# Minibinder interface with sigma-70

The starting design is a three-helix, 64-residue minibinder against a largely helical site on RNA polymerase subunit sigma-70 from Micrococcales. The target sequence may cover only one domain.

Target: MEREVSEVELWSRALRGDGAALGGVFDLHADRVFRHVFAVLRDVQDAEDATAAAFLELWRRRAAVWVIDGSVLPWLLVTAANCARNLARSRRRYRALLGSLPRGEHTESAETVAFAGLPVVDIVDGDLAAHLGSLPRTEYLLLMLTAVEGYSTGEAAEAVGITVSAARTRLSRAKARR

Starting design: MTEEAPYRELKRIARRIDELAEAGDDEAALEEAEDEFERLLVLWMAERLRNSPELREFVRRNER

Predicted complex (target, then binder):
Amino acid sequence: MEREVSEVELWSRALRGDGAALGGVFDLHADRVFRHVFAVLRDVQDAEDATAAAFLELWRRRAAVWVIDGSVLPWLLVTAANCARNLARSRRRYRALLGSLPRGEHTESAETVAFAGLPVVDIVDGDLAAHLGSLPRTEYLLLMLTAVEGYSTGEAAEAVGITVSAARTRLSRAKARR
Amino acid sequence: MTEEAPYRELKRIARRIDELAEAGDDEAALEEAEDEFERLLVLWMAERLRNSPELREFVRRNER
């Protein structure tokens, strides 16, 4: 018999407006979400911000959030990845508005760009990580959910909001990047 | 002590939001309360991430 509060119970409480239950959901998933966005951003503060933003979106949109296999984790991973890529784009745009020229240490730094996408949870070799970093957002999400997190193609398609057929096509294309 | 304080404050503001929504006569106050809840939630989450020993160790390992 389980004594821990299950994710299903926590999420039910959050849907009823119990903000403290969101804290429990955060404790269940924040580590994994953070690790994924850090692999992309390679910046601690940006990863903290993207992770927190994903959970804020979870709260704000809770009535419309879908659950897959009893968990909001797939939804969180999709949302956090979107937040992470938007954050990187915003930083580049912000610097341009301030009149600063791009600097080599940030835009020319190969260690941040080329391998920033290395997934760290139950992770495949560096070839997969580099491939993930080069993908369009939808293909990145589908591959991350299936290859890294182990969701079925159907579950990943549901998480991304496309048909299973479209997901299979995009996954085939992503895997055949060469 | 401190574990319950974040939940208590979030619950207080959530209750305030419920009261304002029930009354239905002050949309500005409701929006302000919702904004405050979200701001506090983000600050609370950021602090927990920043103070997580497991994540600090993960970052250290992956900085090379």
């Amino acid at each position: 018999m389980e004594r821990e509060v299950s994710e299903v119970e926590l999420w039910s409480r959050a849907l009823r407006g119990d903000g403290a239950a969101l804290g429990g959901v955060f404790d269940l998933h924040a580590d994994r979400v953070f690790r994924h966005v850090f692999a992309v951003l390679r910046d601690v503060q940006d990863a903290e911000d993207a992770t927190a933003a994903a959970f804020l979106e979870l709260w704000r949109r809770r009535a419309a959030v879908w659950v897959i296999d009893g968990s909001v984790l797939p939804w969180l991973l999709v949302t956090a990845a979107n937040c992470a890529r938007n954050l990187a784009r915003s930083r580049r745009r912000y610097r341009a508005l301030l009149g600063s020229l791009p600097r080599g240490e940030h835009t020319e730094s190969a260690e941040t760009v080329a391998f920033a996408g290395l997934p760290v949870v139950d992770i495949v070799d560096g070839d997969l990580a580099a491939h993930l970093g080069s993908l369009p957002r939808t293909e990145y999400l589908l591959l991350m959910l299936t290859a890294v997190e182990g969701y079925s193609t159907g579950e990943a398609a549901e998480a991304v909001g496309i048909t299973v057929s479209a997901a299979r096509t995009r996954l085939s294309r992503a895997k055949a990047r060469r | 002590m401190t574990e319950e304080a974040p939940y208590r404050e979030l619950k207080r503001i959530a209750r305030r939001i419920d009261e304002l929504a029930e009354a239905g006569d002050d949309e500005a106050a409701l929006e302000e309360a919702e904004d405050e809840f979200e701001r506090l939630l983000v600050l609370w989450m950021a602090e927990r991430l920043r103070n997580s020993p497991e994540l600090r160790e993960f970052v250290r390992r992956n900085e090379r």

Binder helix 1 rests on target A20 and G23. Helix 2 lays F37, L41 and M45 along a hydrophobic surface that includes target L22, F26, F55 and W59, and helix 3 covers target F34 and F38. Salt bridges reach target D27, E48 and R60.

All structures and binding effects here are computed, and none are measured. Each mutant is made from the best design so far and compared with it. Replacements always refer to the binder.

## 1. F58V + N62Q

In binder helix 3, F58 lies against target R35, F38 and V120, and N62 hydrogen-bonds to the backbone of target R42. Placed in the starting design, the pair shifts predicted binding very unfavorably. No reliable pose emerges. Valine probably covers too little of the surface that the ring occupied, though the two effects are not separated.

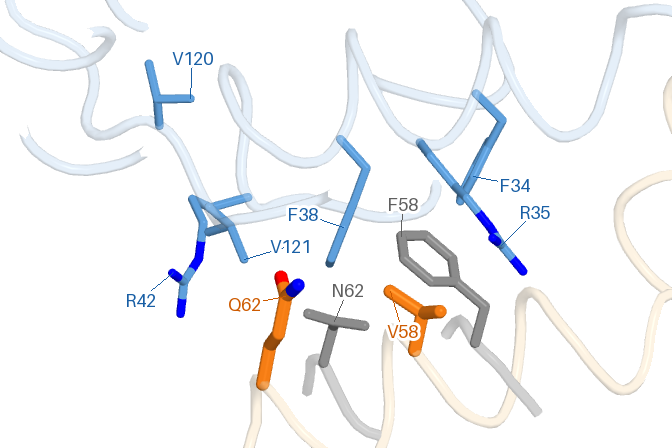
F58V + N62Q near target F34, R35, F38 and R42, with old side chains gray, new ones orange and target residues blue. Dashes in these pictures mark polar contacts in a single prediction; the discussion ignores those that don't recur across predictions.

## 2. E54Y + R56F

Also in helix 3, binder E54 only grazes target R35, while R56 forms a salt bridge with target E48. The prediction is a much worse binder. Its placement is uncertain. Phenylalanine cannot pair with a carboxylate, so the lost bridge is a plausible cause.

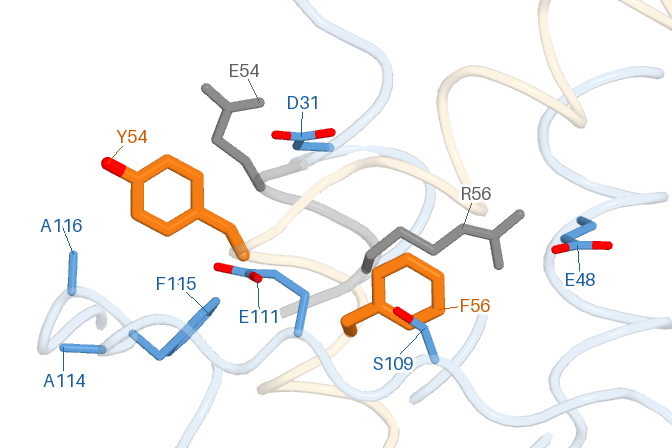
E54Y + R56F with target D31, E48 and F115.

## 3. E38D + M45S

In helix 2, binder E38 touches target L56 and pairs with target R60, while M45 nestles among target F26, A52 and F55. The computed verdict is strongly detrimental. The mutant has no dependable pose. Both side chains get shorter, which may weaken the salt bridge and leave a gap.

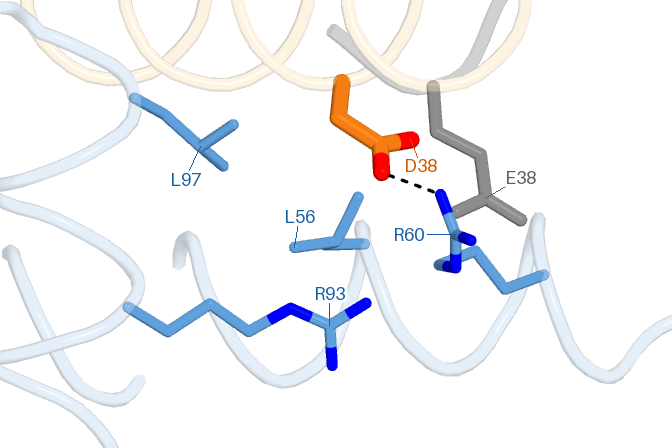
E38D beside target L56 and R60.

## 4. M45L + L55Y

Binder M45 contacts target F26, A52 and F55, and L55 in helix 3 rests on target D31 and F34. Following these replacements, the modelled complex is far less stable. No clear pose is found. Branched leucine may fit differently from flexible methionine, and tyrosine may crowd its site.

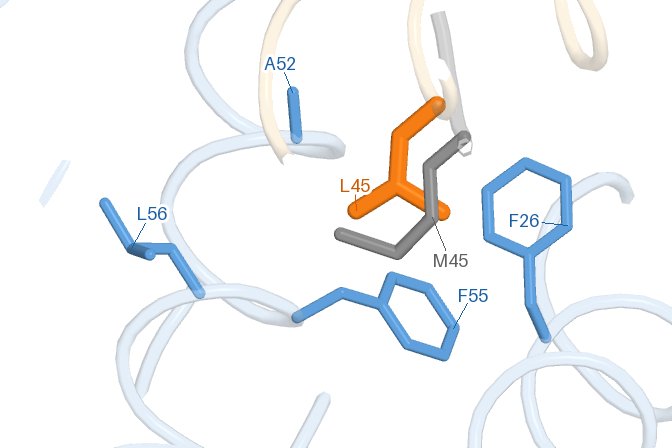
M45L among target F26, A52, F55 and L56.

## 5. M45I + R56Y

These replacements remove the binder methionine beside target F26 and the arginine paired with target E48. The complex shows severely impaired predicted binding. The pose is unresolved. Isoleucine is hydrophobic but branches close to the backbone, and tyrosine lacks a positive charge, so either could be responsible.

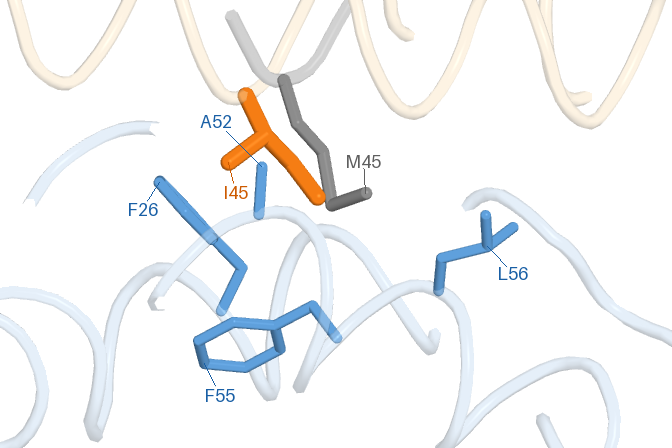
M45I beside target F26, A52 and F55.

## 6. Y7A + V59I

The binder is altered at Y7, which covers target A20 and G23 from helix 1, and V59, which meets target F34, F38 and V44 from helix 3. Its predicted grip is loosened. No trustworthy pose results. Alanine may be too short to reach the target, or isoleucine's extra methyl may be hard to accommodate.

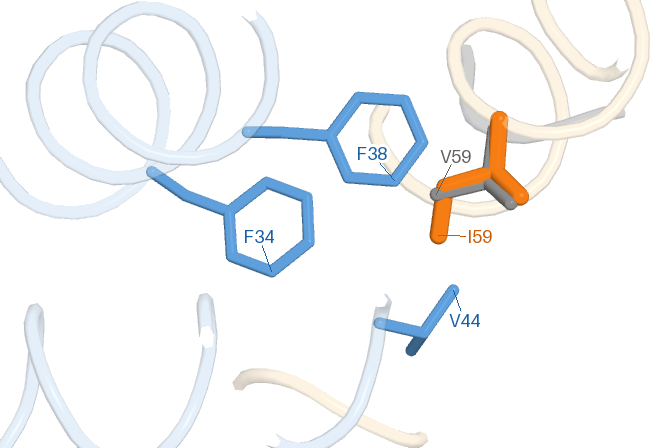
V59I among target F34, F38 and V44.

## 7. Y7R + A46R

Binder Y7 lies on target A20 and G23, while A46 in helix 2 has no lasting contact. Together, the replacements shift predicted binding favorably. R7 forms a salt bridge with target D27, and R46 forms one with target D49. Long, positive side chains appear to suit the acidic residues bordering the hydrophobic surface, although neither is tested alone. Both are carried forward in the best design so far.

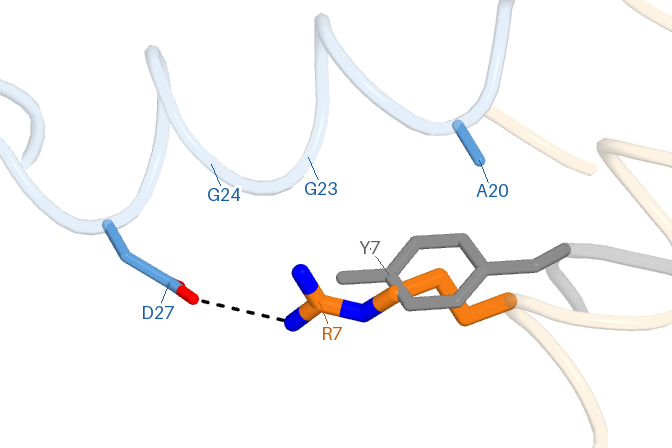
Y7R near target A20, G23 and D27.

## 8. R50H + R61Y

Binder R50, in helix 2, pairs with target E48, and R61, in helix 3, makes no consistent contact. The prediction is essentially no change in binding. H50 touches and hydrogen-bonds to target E48, perhaps making up for the salt bridge. Y61 stays off the interface, and binder N62 regains its bond to the target R42 backbone. Neither replacement is kept.

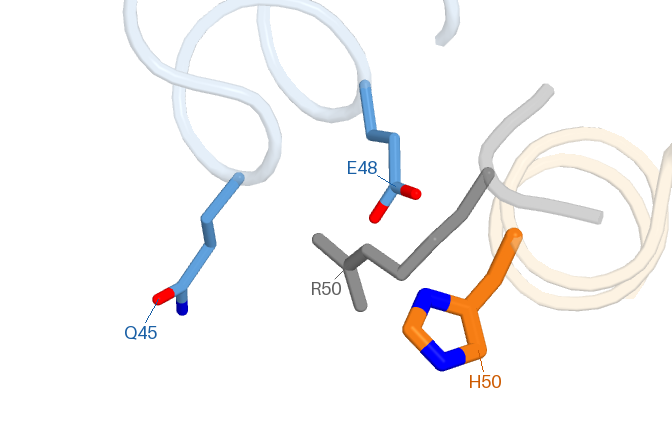
R50H beside target Q45 and E48.

## 9. E38D + M45E

Binder E38 reaches target L56 and R60, and M45 sits against target F26, A52 and F55. In the computation, this mutant proves highly detrimental. It cannot be placed reliably. A carboxylate among nonpolar residues would be costly to bury, and the shorter aspartate may add to the loss.

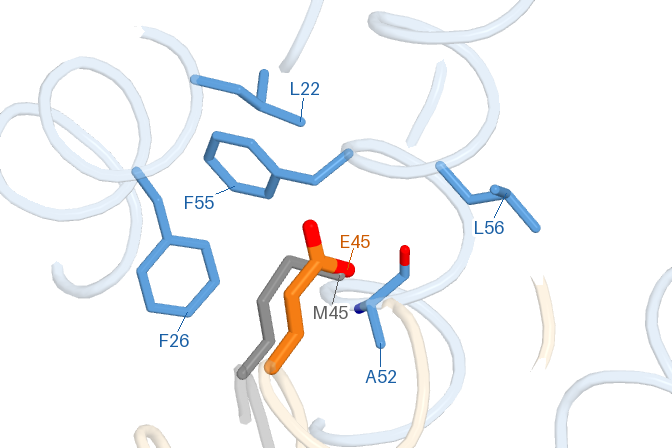
M45E among target L22, F26, A52 and F55.

## 10. W44P + E54K

Binder W44, in helix 2, covers target G23 and F26, while E54 brushes target D31 and R35. With both replaced, the complex is predicted to be much less stable. No convincing pose remains. Proline is the likelier culprit, since it removes a large ring and interrupts the helix's backbone hydrogen bonding.

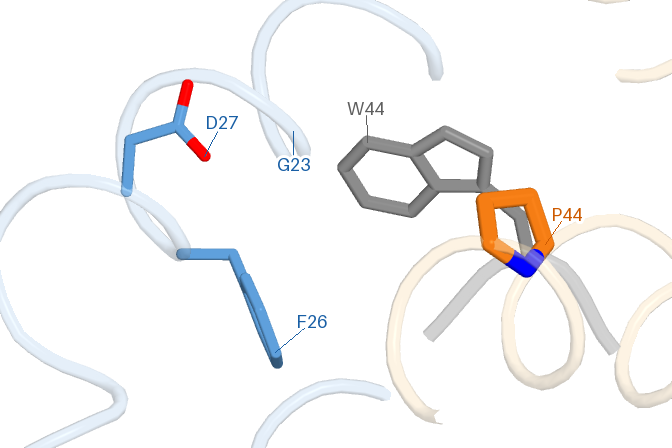
W44P near target G23, F26 and D27.

## 11. A14S + M45L

Binder A14, in helix 1, skims target G17 and G19, and M45 contacts target F26, A52 and F55. The modelled complex shows impaired binding. S14 gains a hydrogen bond to the target G17 backbone, but L45 retains only target F26, which binder W44 stops touching. The lost packing probably outweighs the new bond.

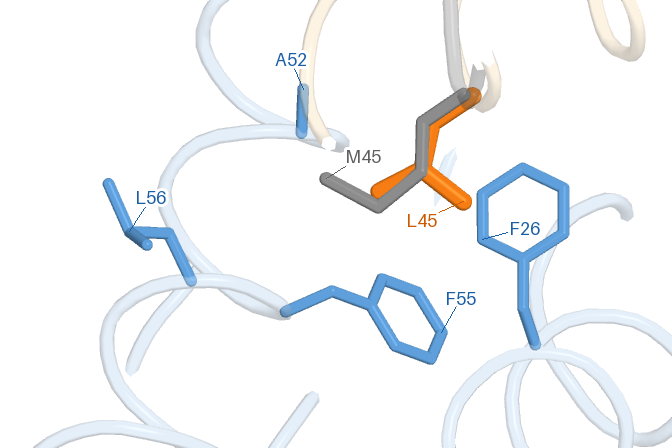
M45L with target F26, A52 and F55.

## 12. M45V + N62L

The binder changes at M45, beside target F26, A52 and F55, and at N62, which here only brushes target F38. Its grip is predicted to loosen greatly. V45 keeps target F26 and A52 but misses F55. Binder L62, V42 and R50 gain packing on target F38, L56 and E48, respectively. Valine's short reach may matter, but the contacts do not explain so large a drop.

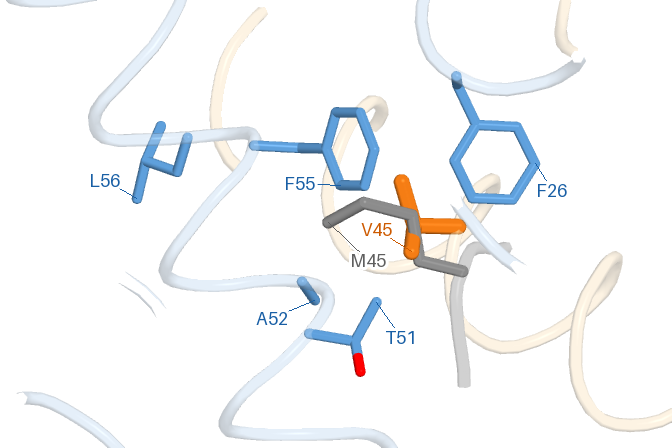
M45V near target F26, T51, A52 and F55.

## 13. L41D + V42I

In helix 2, binder L41 leans on target L22, and V42 lightly touches target L56. Placed in the best design so far, the pair moves predicted binding sharply downward. The pose becomes uncertain. Putting a charge against a hydrophobic surface seems more damaging than adding a methyl group next door.

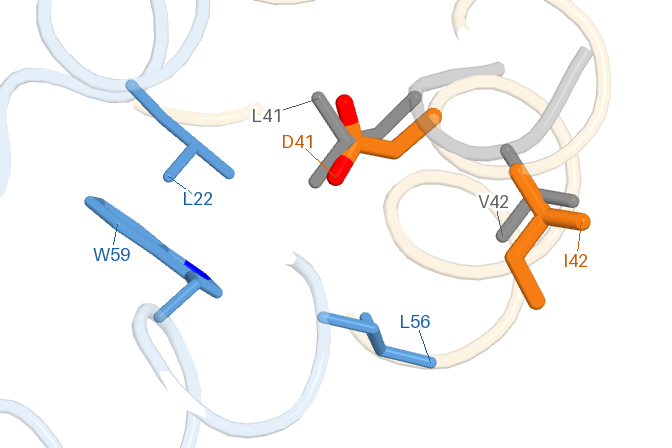
L41D + V42I near target L22, L56 and W59.

## 14. K11R + L41M

Binder K11, in helix 1, rests on target A20, and L41 on target L22. The result is a worse predicted binder. R11 only skims target D18, G19 and A20. M41 reaches target L22, L56 and W59, and binder N62 bonds to the target R42 backbone. Looser packing at position 11 may contribute, since the added contacts offer no explanation.

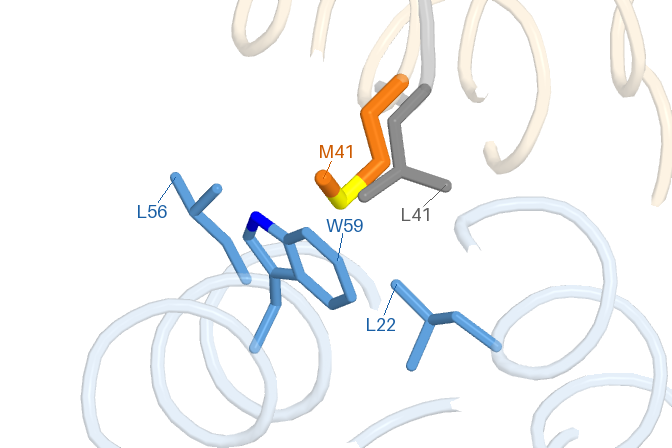
L41M among target L22, L56 and W59.

## 15. L41R + M45F

Binder L41 and M45, one helical turn apart, together cover target L22, F26, A52 and F55. The computed verdict is heavily detrimental. No well-defined pose appears. Arginine brings charge to a nonpolar patch, and a rigid phenyl ring may not fit where methionine does.

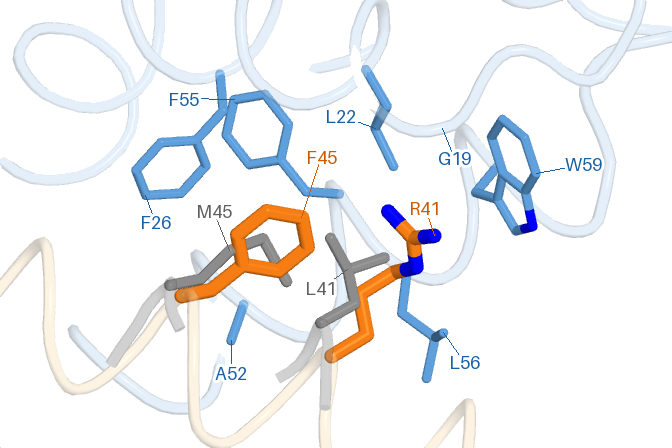
L41R + M45F near target L22, F26, F55 and W59.

## 16. E27Y + M45Q

Both positions are in binder helix 2, where E27 has no persistent contact and M45 lies against target F26, A52 and F55. Following these replacements, the modelled complex is far more stable.

The binder shifts its pose. Q45 now hydrogen-bonds to target D31 and packs against target F34. In helix 1, binder L10 reaches target L22, and A14 gains packing and a backbone hydrogen bond with target W59. Binder E38 loses target R60, and L41 leaves target L22.

Glutamine is unbranched like methionine, and its neutral amide can donate a hydrogen bond to aspartate, which may favor the new seating. Y27 still makes no regular contact, but an indirect contribution cannot be excluded. Both replacements are carried forward.

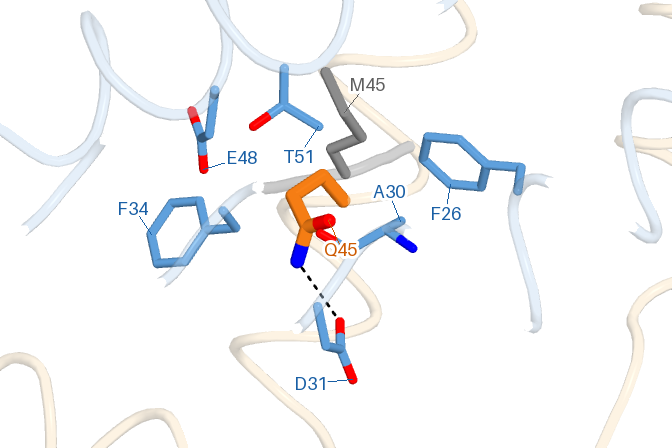
M45Q near target F26, D31 and F34, with the earlier binder superimposed on the mutant's pose.

## 17. R46N + N62Q

Binder R46 now packs and forms a salt bridge with target E48, while N62 touches target V121 and bonds to the target R42 backbone. The complex shows practically unchanged predicted binding. N46 touches and hydrogen-bonds to target E48, and Q62 keeps the backbone bond while resting on target F38. Binder Q45 and L49 gain target A30 and V44, respectively, and binder R64 loses its backbone bond to target R42. These exchanges seem to balance, and neither replacement is kept.

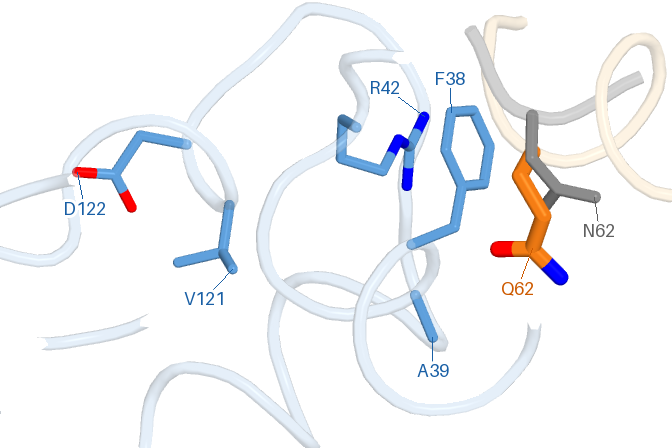
N62Q near target F38, R42 and V121.

## The best design and what the target favors

The best design overall is mutant 16, carrying Y7R + E27Y + M45Q + A46R. It is predicted to bind far better than the starting design, and its interface is modelled with confidence.

Final design: MTEEAPRRELKRIARRIDELAEAGDDYAALEEAEDEFERLLVLWQRERLRNSPELREFVRRNER

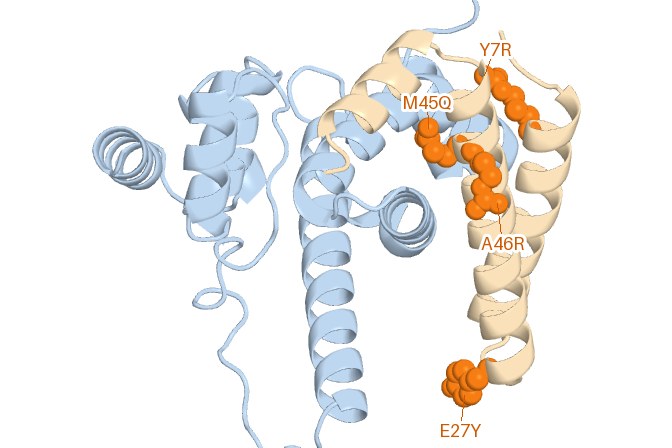
The final complex, with the target pale blue, the binder pale orange and side chains that differ from the start as orange spheres.

The predictions favor a hydrophobic core on the interface. Binder L10, F37, L41 and W44 cover target L22, F26, F55, L56 and W59 between them, while binder L55, F58 and V59 cover target F34 and F38.

Around this core, they favor complementary charges. Binder R7 and R48 pair with target D27, R48 also with target D31, and R46 with target E48. Acidic binder D18 and E34 meet target R62 and R60, respectively. Neutral hydrogen-bonding residues appear able to substitute at binder positions 46 and 50.

Binder position 45 seems to need a long, unbranched, uncharged side chain: methionine in the original pose, or glutamine reaching target D31 in the shifted one. The predictions also argue against charge at binder position 41, proline at 44, aromatics at 56 and a small residue at 58. Every replacement is tested in a pair, so these single-position preferences remain inferences.